Engineer: The target is a sulfite oxidase-like oxidoreductase from Halorubraceae.

Target sequence: MDGVVFDGDDPNELRDAPTSFVIGSGGERRAVDAATCADGSTITCEYTIRCATGERTTASWTGIPVTDLLNIVDAPAETTHFRVESDDGYAICVPVADALDGVIAFERDGEQLRETRPYALRFLAGDIDGERLVKGIHRVDLLSLPADADPDRYETVTLDNPEYE

Starting minibinder sequence: SEEEGVRRLKDFAYSYFKLGTPEGKLASKVMLKLMHRYKKILAKNVDEFMKEFGKNAEKYLKGEITLMEFVKLAYNKINELKANN

Folding the sequences together gives this model.
Amino acid sequence: MDGVVFDGDDPNELRDAPTSFVIGSGGERRAVDAATCADGSTITCEYTIRCATGERTTASWTGIPVTDLLNIVDAPAETTHFRVESDDGYAICVPVADALDGVIAFERDGEQLRETRPYALRFLAGDIDGERLVKGIHRVDLLSLPADADPDRYETVTLDNPEYE
Amino acid sequence: SEEEGVRRLKDFAYSYFKLGTPEGKLASKVMLKLMHRYKKILAKNVDEFMKEFGKNAEKYLKGEITLMEFVKLAYNKINELKANN
């Protein structure tokens, strides 16, 4: 579905592969496949993940950088937050600056996530605790939140809810 | 060297953190996060990147551009450096 986006609702699922997700910005949405946008746009980066138990694990993750996503959607000037949502409804919402070293990864240590894990995509970024590094991503949203907004409220509510608009 | 370039960029980022304002801390974070992702290209181009980053950070600190506008200018410069190297 080229160039058509419906505010508040997504009547068409734009994902066409397990490594694809939908990115939304300014009321528009488009599909991105983290694996097939690979011509110069995927990178491999090391992250040390701190689990809830305090255990730290370092691995190399391959995926599309958040900075490429910002460019692909021409992020609006008023963008303040980066929201990532799993297909199971779990989501995080962080200041956009916190996500600038991030990737939407499809591969860990040279192995595809879809072949070795119960999810195909994971969000990675430095200095974010592992339990917040969302697995099973189906959508990403660039948000312009008011100065007095509580970003935590955006982790439990879908962006298709007209209440946000 | 890459190590010296990284040290200079970290010192530059710290200069914004020392301002003690929310905007200064965010400018520092933008530098450090971009350096985590683009270390090799930034370390090779420290003077050129710092000059442009500093000009745009000043605009951001004065409220003349938004955080996202500042981020886009920094990322555009990185893309320019990648194309020229």

Analyst: All the structures and binding outcomes here are computed predictions, not laboratory measurements.

Engineer: What does Val71→Ile do in the binder?

Analyst: Predicted affinity rises, and this variant becomes the template, the design that further substitutions build on. Position 71 lies in helix 4, where both valine and isoleucine rest against target Leu100. Isoleucine keeps valine's branching near the backbone and adds one carbon, so it probably fills the space beside that leucine more completely.

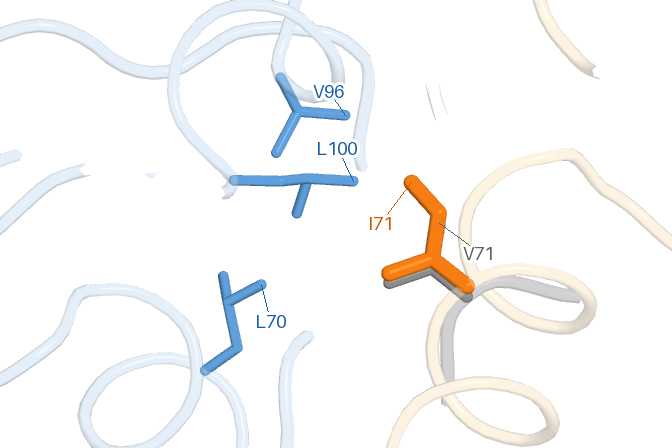
Val71→Ile near target Leu70, Val96 and Leu100, with the old side chain gray, the new one orange and target residues blue. Dashes in these pictures mark polar contacts in a single prediction; the text follows the consensus of the predictions, so the two can differ.

Engineer: How about Val30→Trp, in helix 2?

Analyst: That variant is predicted to bind much more weakly, so Val30 stays. Valine touches target Leu100, and tryptophan reaches Thr67 as well, but the binder shifts on the target. Binder Lys29 gives up target Ala97 and Asp98 to pair with Asp101, and binder Lys33 loses its hydrogen bond to the Asp98 backbone. The indole ring seems too bulky for the original arrangement.

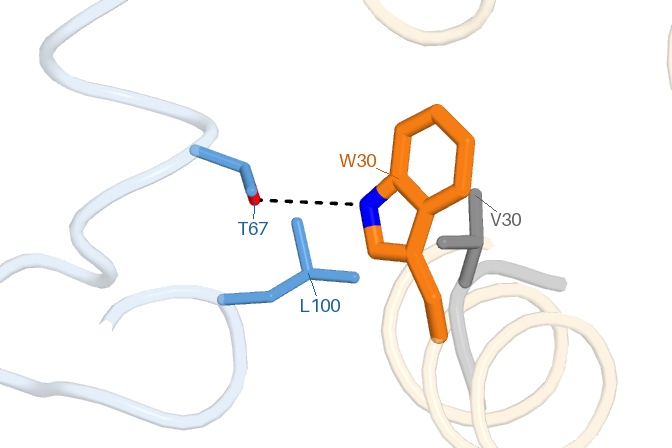
Val30→Trp beside target Thr67 and Leu100, with the old binder superimposed on the new pose.

Engineer: And Met68→Leu together with Ile71→Glu?

Analyst: Predicted affinity falls sharply, and the pair is dropped. In the template, these helix 4 residues cover a largely nonpolar patch: Met68 meets target Leu70, Ala75, Ala77, Thr79 and Val96, while Ile71 meets target Leu100. The variant cannot be placed reliably, so its contacts are unknown. Burying a carboxylate is probably costly, and leucine lacks methionine's reach, but the two effects cannot be separated.

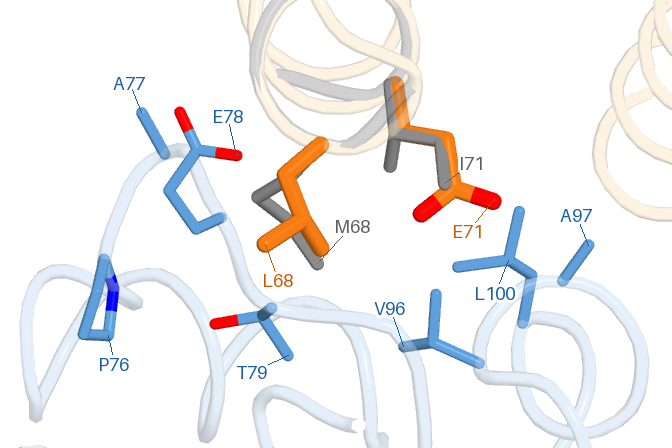
Met68→Leu and Ile71→Glu overlaid on the template's pose, near target Ala77, Thr79, Val96 and Leu100.

Engineer: What happens with Lys39→Pro and Tyr75→Val?

Analyst: Together they are expected to help, and both enter the template. Position 39, in helix 3, has no lasting target contact with either residue. In helix 4, Tyr75 lies against target Thr67, Leu70 and Asn71 and hydrogen-bonds to the Asn71 backbone, whereas valine keeps only Thr67. Elsewhere, binder His36 gains a hydrogen bond to the backbone of target Glu46. The binder may settle more comfortably, but the contacts do not clearly explain the gain, and neither substitution can take sole credit.

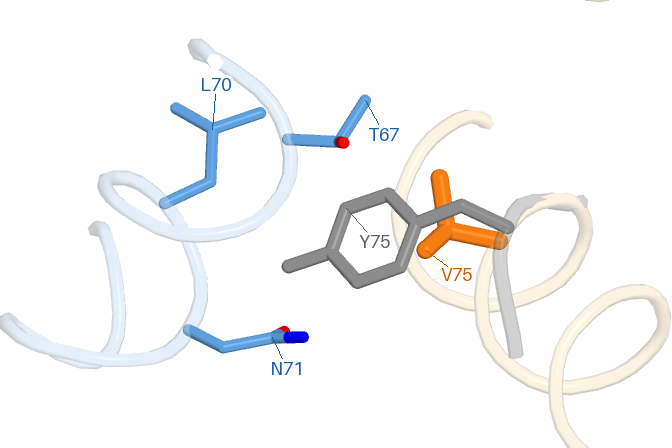
Tyr75→Val beside target Thr67, Leu70 and Asn71.

Engineer: What about His36→Phe, in helix 2?

Analyst: Predicted affinity is about the same, so histidine stays. Both rings sit against target Cys45, Tyr47 and Asp101, but phenylalanine cannot make histidine's hydrogen bonds to Asp101 and the Glu46 backbone. Binder Lys33 trades target Asp98 for a salt bridge with Asp127, and binder Arg37 loses a hydrogen bond to target Thr67. Ring packing and the new bridge may offset the losses.

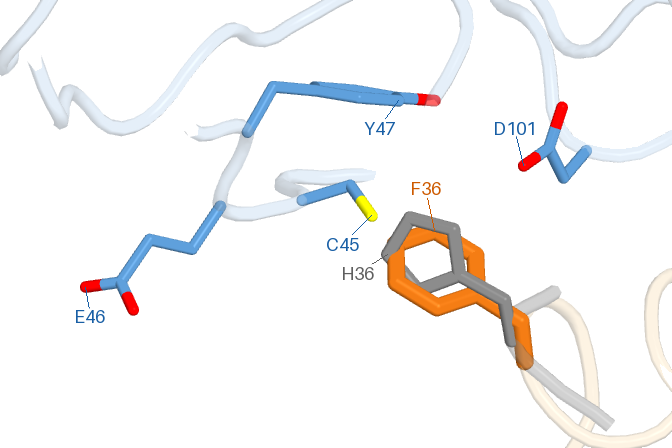
His36→Phe with target Cys45, Glu46, Tyr47 and Asp101.

Engineer: How does Leu67→Tyr fare, in helix 4?

Analyst: It is expected to hurt, and the template keeps leucine. Leucine only grazes target Val96, whereas tyrosine lies against Thr80, Val96 and Ala97 and hydrogen-bonds to the backbones of the latter two. Binder Ile71 also gains target Val96, while binder Lys33 loses target Leu100. These mostly added contacts do not explain the decline, though accommodating a large ring and stripping water from its hydroxyl may carry a cost.

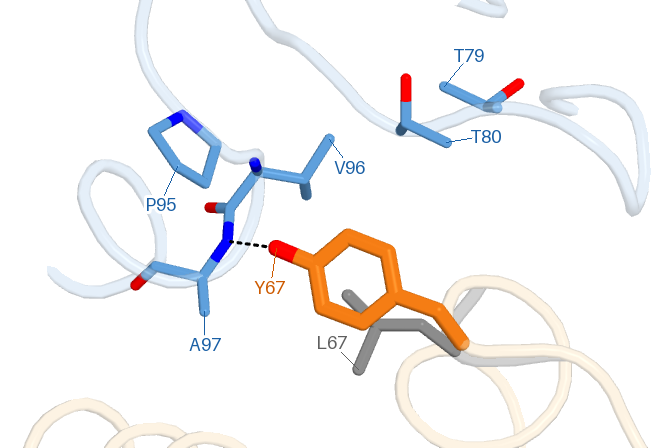
Leu67→Tyr near target Thr80, Val96 and Ala97.

Engineer: Suppose Lys33→Asn is combined with Met68→Tyr?

Analyst: The variant is predicted to bind far more weakly, and neither substitution is kept. Lys33, in helix 2, forms a salt bridge with target Asp101, touches Asp98 and Leu100, and hydrogen-bonds to the Asp98 and Gly126 backbones. Asparagine still touches Leu100 and Asp101, but bonds to the Ala97 backbone and has no charge for a bridge. Tyr68 keeps methionine's partners, although binder Lys72 loses its salt bridge with target Asp74. Lost charge pairing is a plausible cause, and either substitution could contribute.

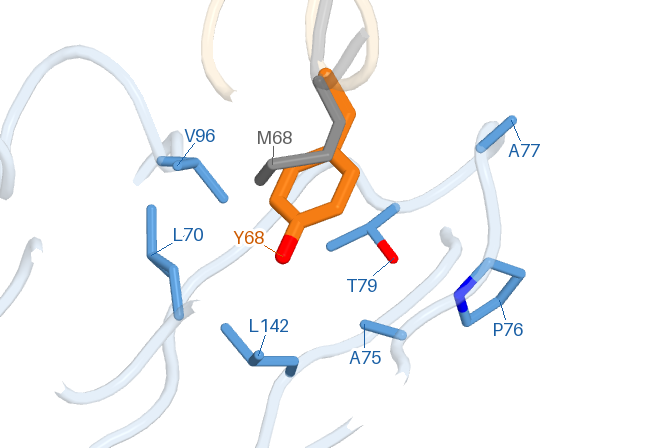
Met68→Tyr among target Leu70, Ala75, Ala77, Thr79 and Val96.

Engineer: What does Asn79→His do?

Analyst: It makes no appreciable difference to predicted binding, so the template stands. This helix 4 asparagine only brushes target Asn71, and histidine brushes Asp68 and Asn71. The position is probably too peripheral for the exchange to matter.

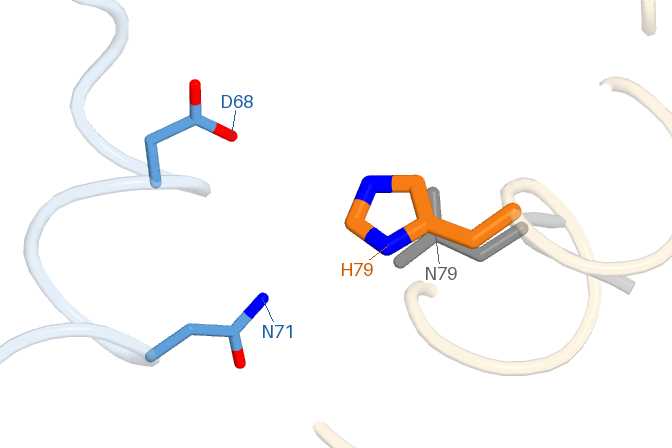
Asn79→His near target Asp68 and Asn71.

Engineer: And Lys33→Phe with Glu69→Ile?

Analyst: Predicted affinity falls, so both are set aside. Phenylalanine rests on target Thr67, Leu100 and Asp101 but offers neither lysine's salt bridge nor its hydrogen bonds. Binder His36 also loses target Cys45, Glu46 and Tyr47, though binder Lys29 gains a bridge to target Asp127. Position 69, in helix 4, touches target Ala77 either way. This again suggests that the acidic patch prefers lysine at 33, without isolating that substitution.

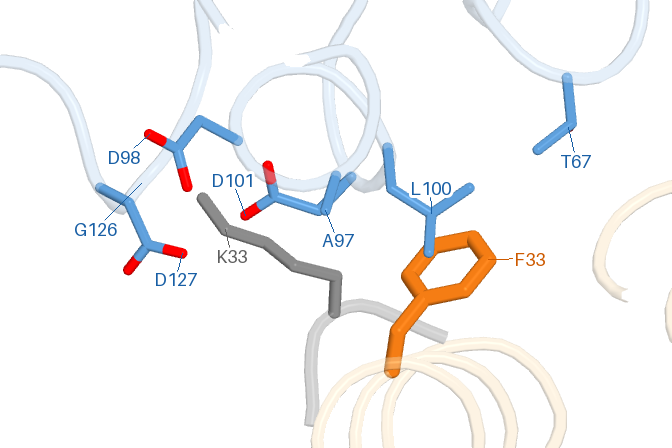
Lys33→Phe with target Thr67, Asp98, Leu100, Asp101 and Gly126.

Engineer: How does His36→Arg compare?

Analyst: Predicted affinity holds roughly level, and His36 remains. Arginine preserves the hydrogen bond to the target's Glu46 backbone and the contact with Tyr47, and forms a salt bridge with Asp101. It loses target Cys45, while binder Lys33 loses target Leu100. The added charge pairing may just balance the reduced packing.

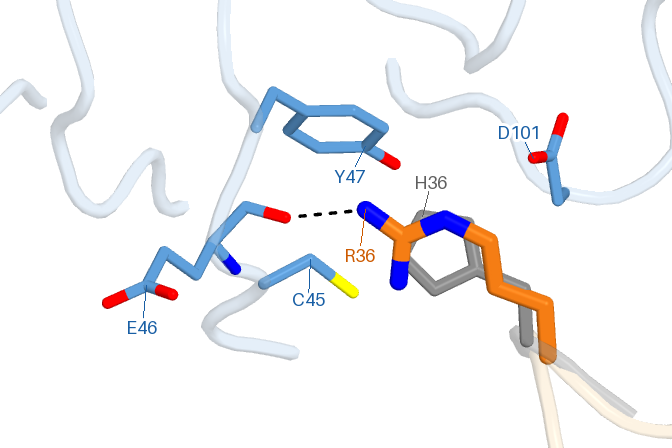
His36→Arg beside target Cys45, Glu46, Tyr47 and Asp101.

Engineer: What about Lys29→His, in helix 2?

Analyst: The variant is predicted to bind about as tightly as the template, which keeps lysine. Both residues touch target Ala97, and a hydrogen bond to Asp98 replaces the salt bridge. That suggests a full positive charge is dispensable here.

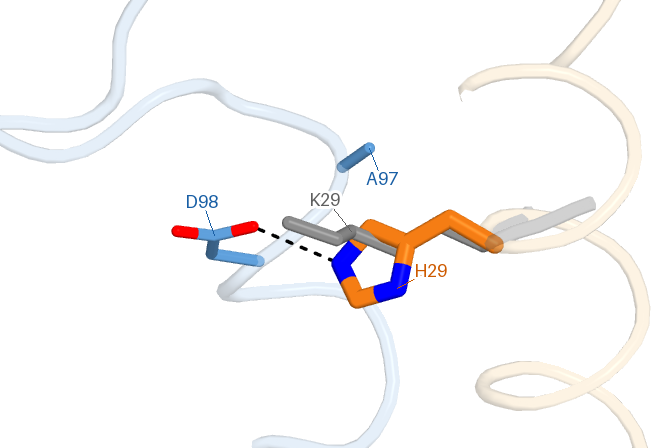
Lys29→His beside target Ala97 and Asp98.

Engineer: What if Asp11→Glu accompanies His36→Arg?

Analyst: Predicted binding is essentially unchanged, and neither is adopted. Position 11, in helix 1, makes no consistent target contact with either acid. Arg36 again pairs with target Asp101 and bonds to the Glu46 backbone, now without histidine's packing against Cys45 or Tyr47. This site appears to accept several ways of engaging it.

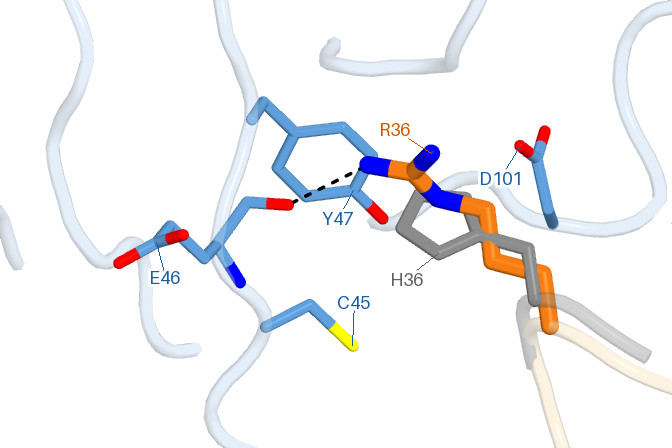
His36→Arg with target Cys45, Glu46, Tyr47 and Asp101.

Engineer: How do Ile71→Leu and Lys72→His fare, both in helix 4?

Analyst: They are expected to hurt badly, so the template stays. Lys72 forms a salt bridge with target Asp74 and a hydrogen bond to the Ala75 backbone. Histidine, shorter and mostly neutral, makes neither and merely skims target Leu70, Asn71 and Ala75. Binder Leu71 still meets target Leu100, now joined by binder Leu34. The lost lysine bonds are the most visible explanation, but leucine's different branching may also matter.

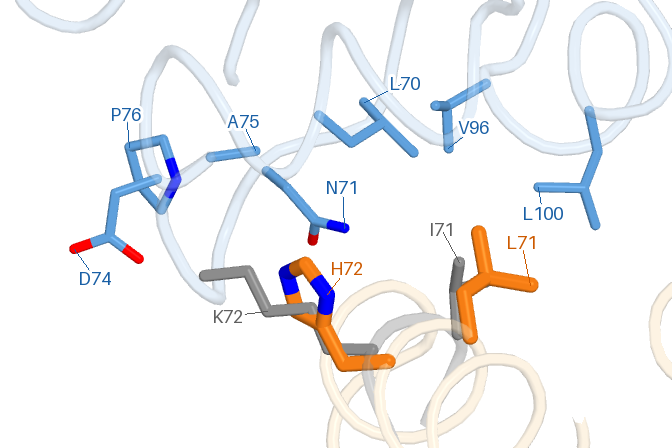
Ile71→Leu and Lys72→His near target Asp74, Ala75 and Leu100.

Engineer: What comes of Met35→Thr with Arg37→Leu, in helix 2?

Analyst: This variant is predicted to bind more tightly and becomes the template. Neither residue at 35 keeps contact with the target. Arg37 lies against target Ile43, Pro65 and Asp101 and hydrogen-bonds to Thr67, whereas leucine lies against Ile43, Cys45 and Asp101. Binder Leu34 gains target Leu100, and binder Lys33 exchanges its bond to the target's Asp98 backbone for a salt bridge with Asp127. Leucine plausibly suits the nonpolar surface of Ile43 and Cys45, though the threonine could contribute indirectly.

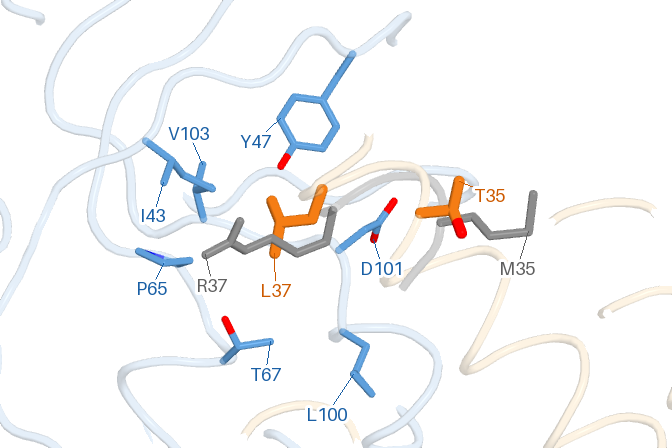
Met35→Thr and Arg37→Leu with target Ile43, Pro65, Thr67 and Asp101.

Engineer: And Leu26→Glu with Ile71→Tyr?

Analyst: Predicted affinity falls steeply, and neither is carried forward. Position 26, in helix 2, only grazes target Ala97 in both designs. Tyrosine extends beyond target Leu100 to Thr67 and Leu70 and hydrogen-bonds to the Leu100 backbone. However, binder Lys29 loses target Ala97 and Asp98, and binder Lys33 loses its bond to the target's Gly126 backbone. The ring may crowd the interface, the glutamate may be repelled by nearby target acids, or both.

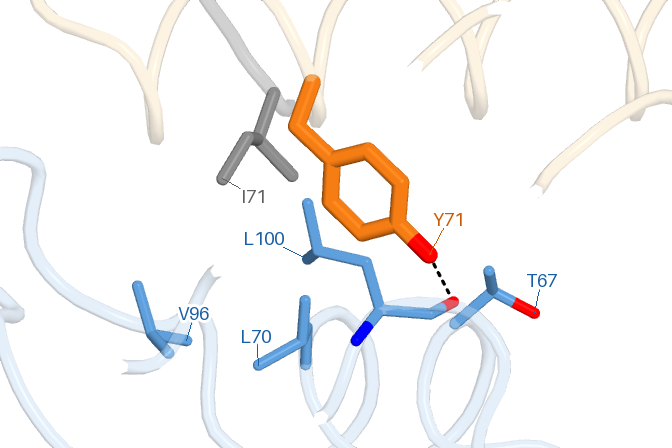
Ile71→Tyr among target Thr67, Leu70, Val96 and Leu100.

Engineer: Which design comes out best overall?

Analyst: The one carrying Met35→Thr, Arg37→Leu, Lys39→Pro, Val71→Ile and Tyr75→Val, which is predicted to bind far more tightly than the start.

Its sequence is: SEEEGVRRLKDFAYSYFKLGTPEGKLASKVMLKLTHLYPKILAKNVDEFMKEFGKNAEKYLKGEITLMEFIKLAVNKINELKANN

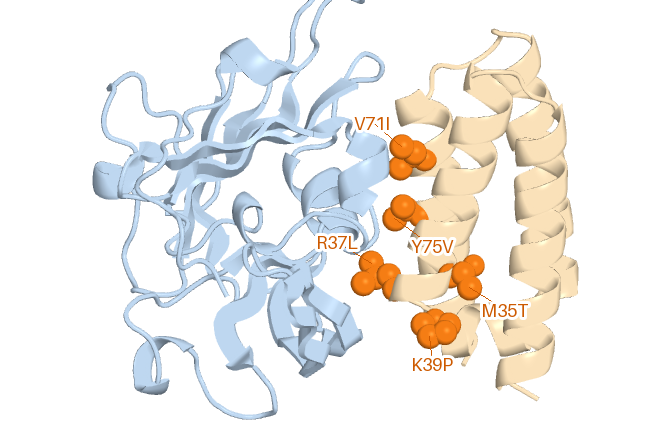
The whole final complex, with the target pale blue, the binder pale orange and side chains that differ from the start as orange spheres.

Engineer: What does this target want from a binder?

Analyst: The predictions favor closely fitting nonpolar side chains flanked by lysines, presented by helices 2 and 4. Binder Ile71 against target Leu100 is the only gain traced to a single substitution. Binder Met68 spans the patch around target Leu70, Ala77 and Val96, and binder Leu37 covers target Ile43 and Cys45. Binder Lys33 pairs with target Asp101 and Asp127, and binder Lys72 with target Asp74, both also bonding to backbone. Support for these four, and for the small Val75 against target Thr67, comes from paired substitutions.

There is more freedom at binder position 36, which accepts histidine, phenylalanine or arginine, and at 29 and 79, which tolerate histidine. The predictions disfavor tryptophan at 30 and tyrosine at 67, along with the combinations that replace Lys33, Met68, Ile71 or Lys72. Above all, they favor preserving the fit around target Leu100 and the salt bridges of binder Lys33 and Lys72 over adding bulky rings for extra contacts.